A single arginine is the only positively charged residue in the surface patch considered here, on the HPt domain-containing protein from Paenibacillus. Around it lie an aspartate, two serines and a hydrophobic stretch that includes a methionine, a phenylalanine and several leucines; glutamates sit farther along the patch. HPt domains typically relay phosphoryl groups in bacterial signaling. No binding was measured for this note: the structures and the effects of every edit alike are the output of computation.

Target sequence: MMDAHIPVLDEETISGIRELDGDGESELLRTLLNMFTSDTPLRIEALQKAIDNKDLAESAGVAHSLRSGSLGIGAQVLASVCAGIELHARQDNLAAAAALLPDVSAAYKEACSQLLSLL

Starting binder, a 69-residue minibinder: DRDLFERVFEIIKRKLKRNGGSKSVIKQAIKILKFLFNFLEDDDDDYDELMRMFREFFEEIAKLLEEAQ

Here is the predicted structure of the unmutated complex.
């Protein structure tokens, strides 16, 4: 347990979004969060189904998409968990990928909570 | 939803026009466009139109980034 702590949100990404939004504005952040919350639960469900179906290519692809979306909004813990799942799927280790699914759900909920608090 | 994509494009266009083409702002706009691209579905009714908008906007951004060197 000697690994470095990773904040839920990537400060550099959030700062960049806020810079584009402008002082006292949250229009961009709110719009990006709406897209994130509309799409991400569907992709998590798709990931679980792909893993349950032992579909290696689909599992890696959905995990990659989740990681990319997470990085773009600054959800770096979620991105890290999804990167782990993607790696496991590409290594033909869906048991290890499946073991991380609860962490995906937990990281998603925490990212949404913190992003909402910034609005 | 197409409305959300268009709204993000409009915000970014407005910001880039106001602040000029600083390298930092352009790079952050690129990060946001990559985020949007992640949500584009190839079986969406608006897919072809959105892809055209993405390509045009990425070309504009790439030009601004090249000029910022």
């Amino acid at each position: 347990m000697m690994d470095a702590h990773i904040p839920v949100l990537d400060e550099e990404t959030i700062s960049g979004i806020r810079e584009l939004d402008g002082d006292g504005e949250s229009e961009l952040l709110r719009t990006l969060l709406n897209m994130f919350t509309s799409d991400t639960p569907l992709r998590i469900e798709a990931l679980q189904k792909a893993i349950d179906n032992k579909d290696l290519a689909e599992s890696a692809g959905v995990a990659h998409s989740l990681r990319s979306g997470s990085l773009g909004i600054g959800a770096q813990v979620l991105a890290s968990v999804c990167a782990g799942i993607e790696l496991h799927a590409r290594q033909d280790n869906l048991a290890a990928a499946a073991a991380l699914l609860p962490d995906v759900s937990a990281a998603y909920k925490e990212a949404c909570s913190q992003l909402l608090s910034l609005l | 939803d197409r409305d959300l994509f268009e709204r993000v494009f409009e915000i970014i266009k407005r910001k880039l026009k106001r602040n000029g083409g600083s390298k930092s702002v352009i790079k952050q706009a690129i990060k946001i466009l990559k985020f949007l691209f992640n949500f584009l579905e190839d079986d969406d009714d608006d897919y072809d139109e959105l892809m055209r908008m993405f390509r045009e906007f990425f070309e504009e951004i790439a030009k601004l980034l090249e000029e910022a060197q």

The starting binder, the first baseline, was modelled with two helices on the target. From helix 1, Leu4 and Phe5 packed against target Met35, Val8 against target Thr31 and Leu32, and Ile11 against target Glu27 and Leu28, while Arg7 and Arg14 formed salt bridges with target Glu27. From helix 2, Phe35 filled the hydrophobic center and Glu41 paired with target Arg43.

The first design carried Gly21Lys and Phe39Glu. Predicted binding was essentially unchanged, and the baseline was kept. Residue 21, in a loop, had no steady target contact before or after. On helix 2, Phe39 had packed on target Met35 and Asp39; Glu39 instead formed a salt bridge with target Arg43. Asn38 lost its hydrogen bonds to target Arg43 and Ser65, which may have offset the new charge pair.

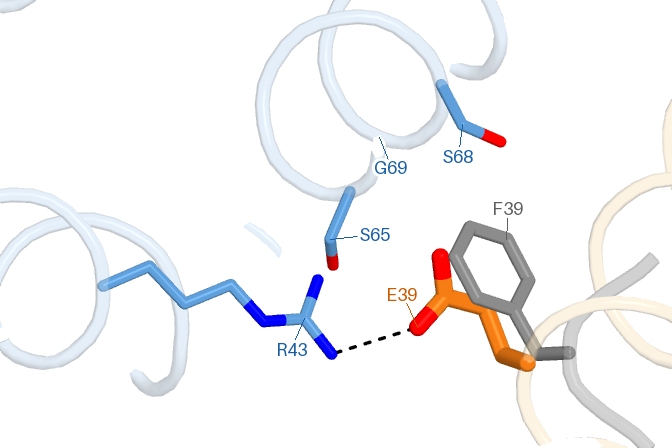
Phe39Glu, with the old side chain in gray, the new one in orange and target Arg43, Ser65, Ser68 and Gly69 in blue. Throughout, dashed lines are the polar contacts of just the one model drawn; the text counts only contacts that most of the models share.

Next, Leu4Val and Leu36Tyr were introduced into the same baseline. Predicted affinity was lower, and neither edit was retained. Val4, on helix 1, still packed on target Met35. Leu36, on helix 2, had packed there too, but Tyr36 moved to target Leu32, and Phe5 also lost its contact with Met35. Reduced hydrophobic packing around that methionine probably contributed.

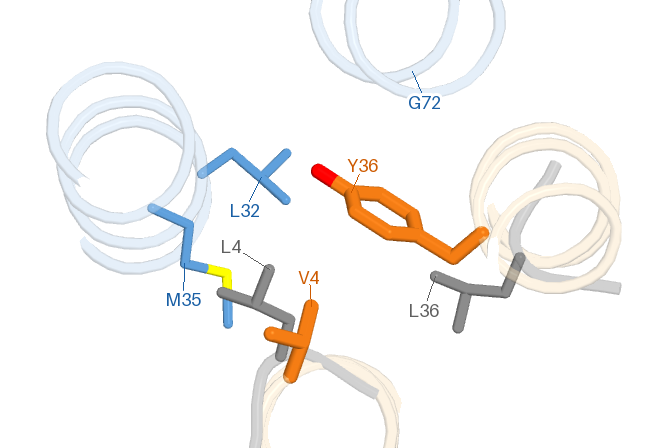
Leu4Val and Leu36Tyr, with target Leu32, Met35 and Gly72.

Ile11Tyr and Glu41Trp came together in the following design. The calculation strongly disfavored the pair, and the baseline stood. Ile11 had packed on target Glu27 and Leu28 from helix 1, while Glu41, on helix 2, had paired with target Arg43 despite lying near the like-charged Asp39. The model gave no reliable placement for the new side chains, so their contacts cannot explain the result.

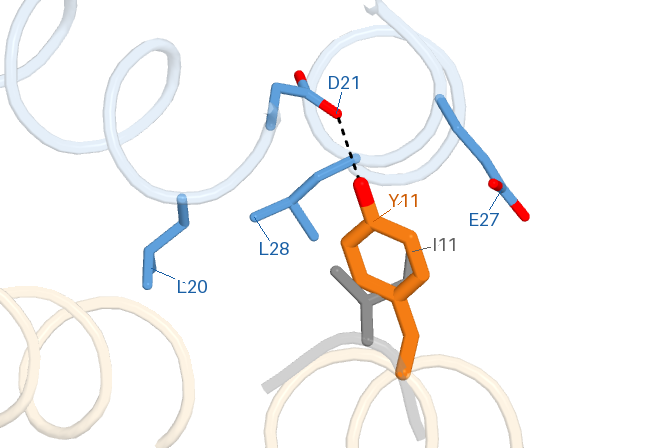
Ile11Tyr, with target Leu20, Asp21, Glu27 and Leu28.

Another design combined Lys15Val with Phe39Ala. Predicted binding was much weaker, and the baseline did not change. Lys15, on helix 1, had rested against target Leu20, and Phe39 against target Met35 and Asp39. Here too the predicted complex was too uncertain to show what replaced those contacts, and the cause remained open.

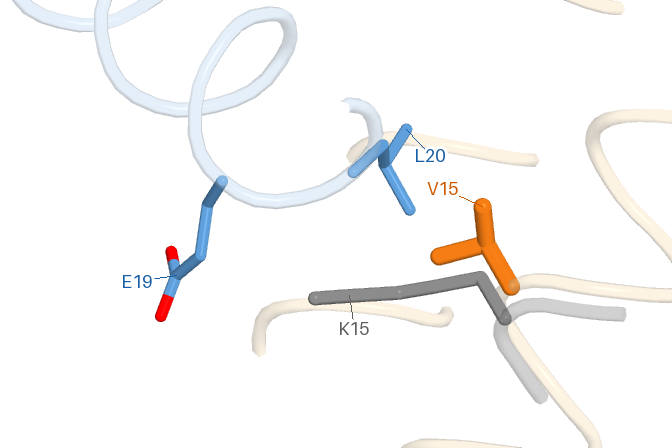
Lys15Val, with target Glu19 and Leu20.

Arg14Tyr was then paired with Glu41Met. The modelled interface deteriorated badly, and both edits were dropped. Arg14 had formed a salt bridge with target Glu27, and Glu41 one with target Arg43; neither Tyr14 nor Met41 made a steady target contact. Losing two pairs of opposite charges at once is a likely reason, although the two losses cannot be separated.

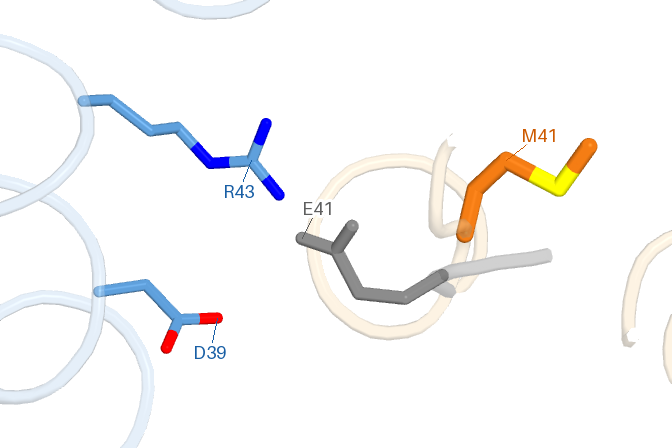
Glu41Met, with target Asp39 and Arg43.

The next design joined Leu4Pro, near the start of helix 1, to Gln28Lys on helix 2. Predicted binding was stronger, and this design became the new baseline. Pro4 kept the packing on target Met35. Gln28 had touched only target Gly16; Lys28 also reached Glu19 and Leu20 and formed a salt bridge with Glu19. That added charge pair plausibly helped, but the edits were not tested apart. Lys15 now packed on target Glu19, and Lys31 formed a hydrogen bond to target Thr13.

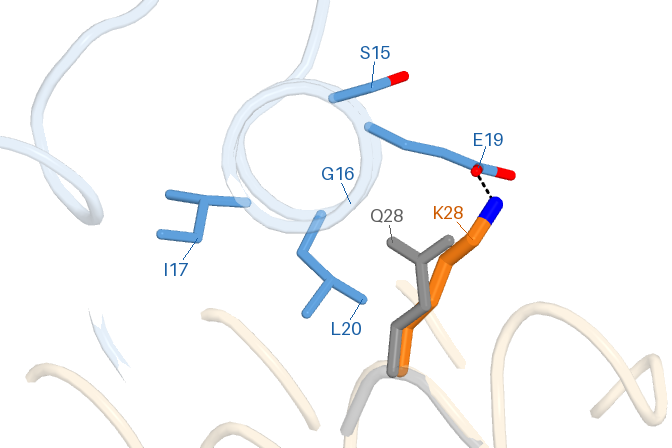
Gln28Lys, with target Ser15, Gly16, Ile17, Glu19 and Leu20.

On this new baseline, Phe39Glu returned, now with Asp42Phe. Predicted affinity was about the same, so the baseline was left alone. Phe39 had packed on target Met35, Phe36 and Asp39. Glu39 gained a salt bridge with target Arg43 but sat close to the like-charged Asp39, a mixture that may have balanced out. Phe42, in the loop after helix 2, packed on target Asp39, Leu42 and Arg43, where Asp42 had made no steady contact.

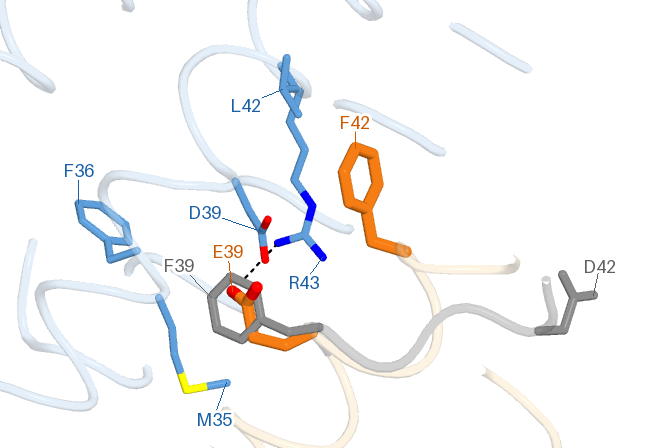
Phe39Glu and Asp42Phe, with target Met35, Phe36, Asp39, Leu42 and Arg43.

Lys15Arg and Leu36Lys were the next edits. Predicted binding was much weaker, and the baseline remained in place. Lys15 had made a hydrogen bond to the backbone of target Glu19 and packed on Glu19 and Leu20; Leu36 had packed on target Met35. No dependable pose emerged for the edited binder. A charged side chain in place of Leu36 probably suited the methionine poorly, but the model could not show this directly.

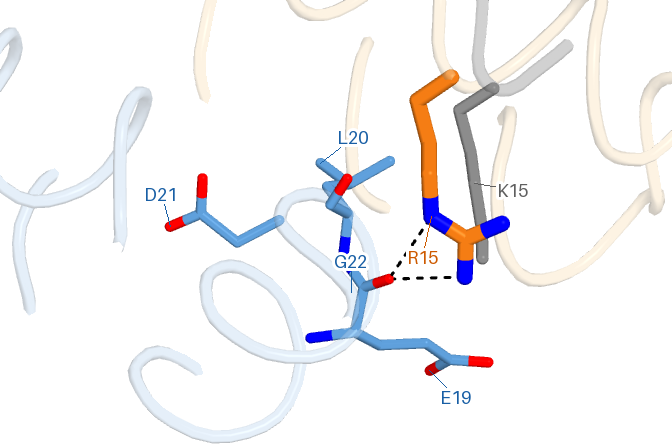
Lys15Arg, with target Glu19, Leu20, Asp21 and Gly22.

Ile11Glu and Phe39Tyr followed. The calculation disfavored them by a wide margin, and neither was carried forward. Ile11 had packed on target Glu27 and Leu28, whereas Glu11 lay near target Asp21, where two negative charges would be expected to repel. Tyr39 kept contact with target Asp39 and gained Arg43, but lost Met35 and Phe36.

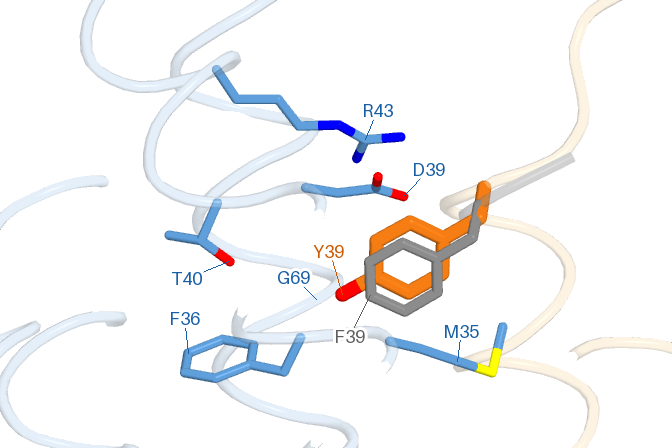
Phe39Tyr, with target Met35, Phe36, Asp39, Thr40, Arg43 and Gly69.

Val25Ala and Leu36Asp, both on helix 2, formed the next design. The modelled interface was far poorer, and the baseline was retained. Val25 had made only marginal contact with target Glu19 and Leu20, and Ala25 kept a trace of it with Leu20. Leu36 had packed firmly on target Met35, while Asp36 made only slight contact with Met35 and Leu32. A small, charged side chain was probably a poor substitute on this hydrophobic surface.

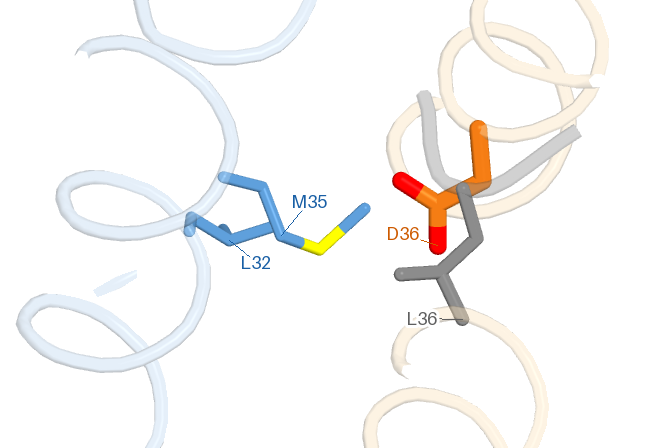
Leu36Asp, with target Leu32 and Met35.

Val8Ile was tried alongside Leu36Tyr. Predicted affinity was much lower, and the baseline persisted. Val8 had packed on target Leu28 and Thr31; Ile8 packed on Leu32 and Met35 instead. Tyr36 held target Met35 and added Leu32 and Gly72, yet the binder shifted as a whole, and Phe5 lost Met35. The two larger side chains may not have fitted the original arrangement.

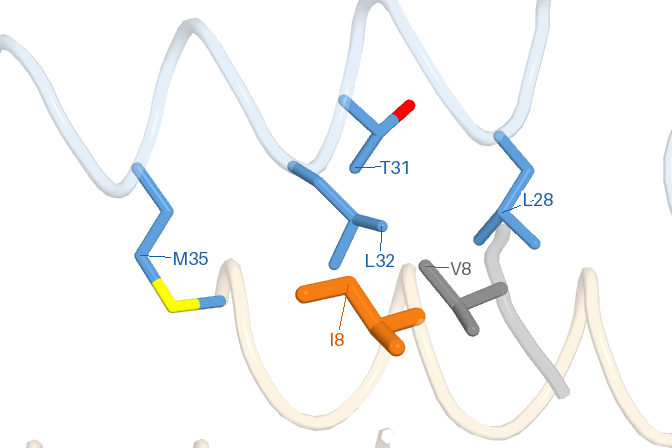
Val8Ile, with target Leu28, Thr31, Leu32 and Met35.

Two helix 1 edits, Arg7Gln and Lys15Glu, were then combined. Predicted binding was weaker, and the baseline was not replaced. Arg7 had packed on target Glu27 and formed a salt bridge with it; uncharged Gln7 packed on target Thr31 instead. Glu15 kept target Leu20 but lost both contacts with Glu19. Loss of the Arg7 charge pair likely contributed, even though Glu41 now paired with target Arg43.

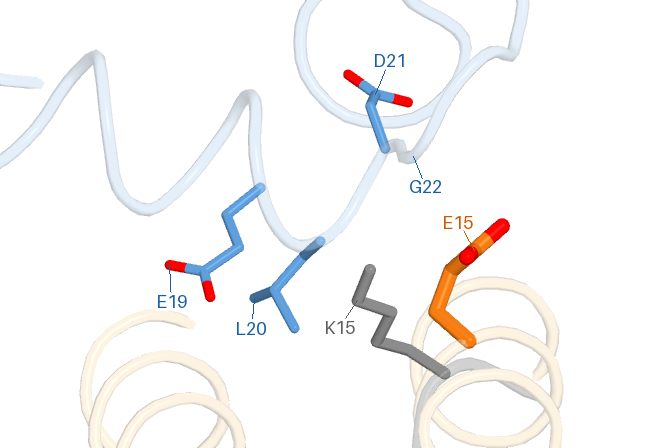
Lys15Glu, with target Glu19, Leu20, Asp21 and Gly22.

Lys15Tyr and Phe35Asn made up the following design. The calculation disfavored it, and the baseline held. Tyr15 still packed on target Glu19 and Leu20 and added Gly22, but lost the hydrogen bond. Phe35 had packed on target Leu32, Phe36, Gly69, Gly72 and Ile73; Asn35 kept only Gly72. Replacing a large aromatic side chain with a small polar one probably weakened the hydrophobic center.

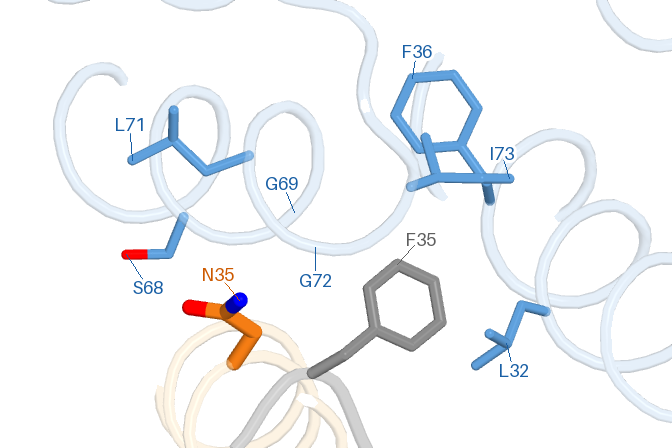
Phe35Asn, with target Leu32, Phe36, Ser68, Gly69, Leu71, Gly72 and Ile73.

Phe39Glu appeared again, this time with Leu40Ala. The modelled interface improved, and this design became the baseline. Glu39 formed a salt bridge with target Arg43 while staying close to Asp39, and Glu41 also paired with Arg43. Residue 40 made no steady target contact in either form. The extra charge pairing may have helped, but Phe39Glu had left predictions unchanged with other partners, so the gain cannot be assigned to it alone.

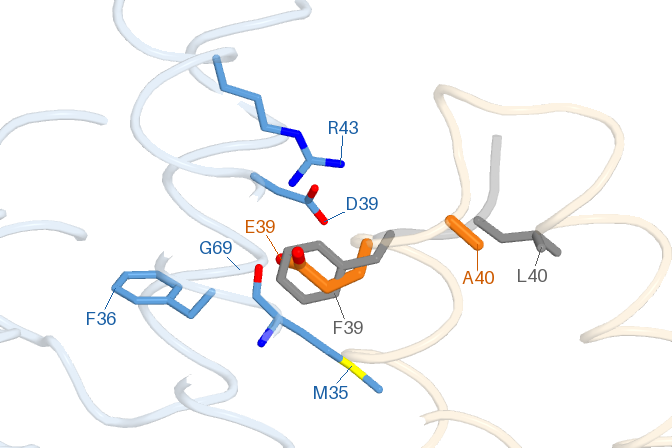
Phe39Glu and Leu40Ala, with target Met35, Phe36, Asp39, Arg43 and Gly69.

Phe37Ile on helix 2 and Ile61Leu on helix 3 came next. Predicted binding barely moved, and the baseline was kept. Neither position had a steady target contact before or after. Both edits exchanged one hydrophobic residue for another away from the interface, which fits the small effect, although Glu39 lost its salt bridge with target Arg43 in this model.

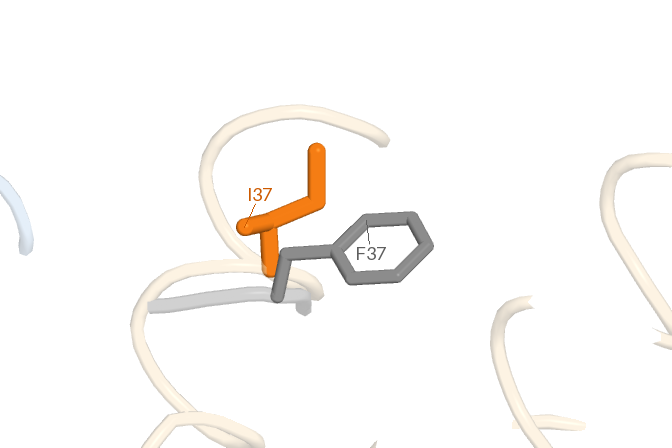
Phe37Ile, at a position with no target residue close enough to be drawn.

Lys31His and Asp42Phe were also tested together. Predicted affinity was much lower, and the baseline was unchanged. Lys31 had formed a hydrogen bond to target Thr13, and Asp42 now had a salt bridge with target Arg43. His31 and Phe42 made no steady target contact. Loss of these polar and charged interactions is a plausible cause, with the share of each unknown.

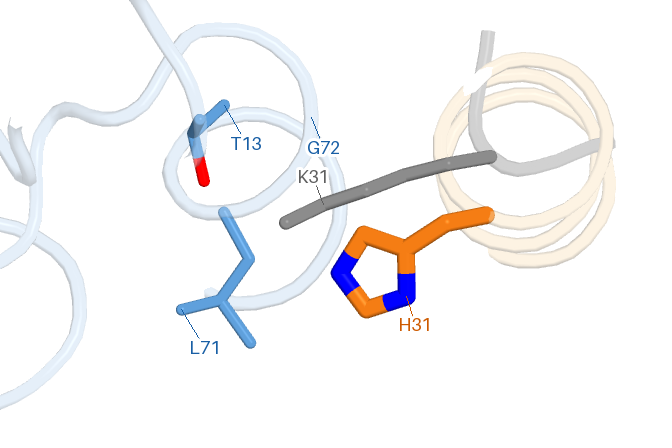
Lys31His, with target Thr13, Leu71 and Gly72.

The overall best was therefore the design that combined Leu4Pro, Gln28Lys, Phe39Glu and Leu40Ala, with predicted binding far stronger than that of the starting binder.

Final binder: DRDPFERVFEIIKRKLKRNGGSKSVIKKAIKILKFLFNEAEDDDDDYDELMRMFREFFEEIAKLLEEAQ

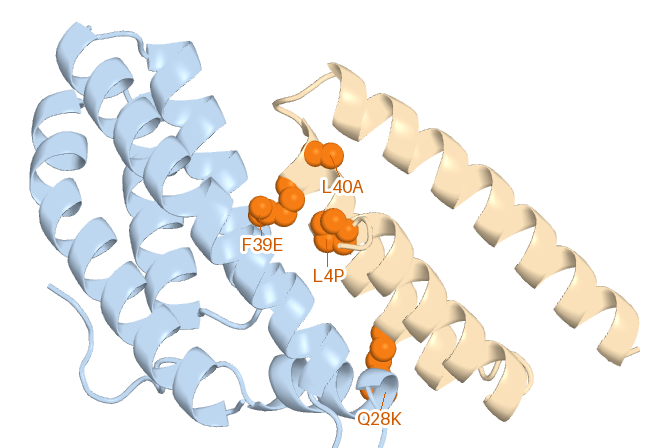
The whole final complex, with the target in pale blue, the binder in pale orange and the side chains that differ from the start as orange spheres.

Taken together, the predictions favored a binder with a hydrophobic core and charges matched around it. Phe5, Leu36 and Phe35 covered target Met35, with Phe35 reaching on to Leu32, Phe36 and the glycines Gly69 and Gly72. Every design that replaced Leu36 with tyrosine, lysine or aspartate scored lower, as did the one with Asn35, though always alongside a second edit. Ile11 was best left hydrophobic against Leu28; tyrosine and glutamate there both came with large predicted losses.

Toward target Glu27 and Glu19, positive side chains were favored: Arg7 for the first, Lys28 for the second. Lys15 was best kept as lysine, since valine, arginine, glutamate and tyrosine all accompanied weaker predictions; arginine's failure suggests that charge alone was not enough. Near target Arg43, the predictions favored acidic residues at 39 and 41, with Asp42 adding a further pair in the final model. Glu41 should be kept, as tryptophan and methionine there coincided with large losses, whereas the benefit of Glu39 seemed to depend on its partners. What to avoid, on this evidence, is polar or charged side chains over Met35, negative charge near Asp21, and loss of the charge pairs at either end. Because edits were made in pairs, these lessons about single positions remain provisional.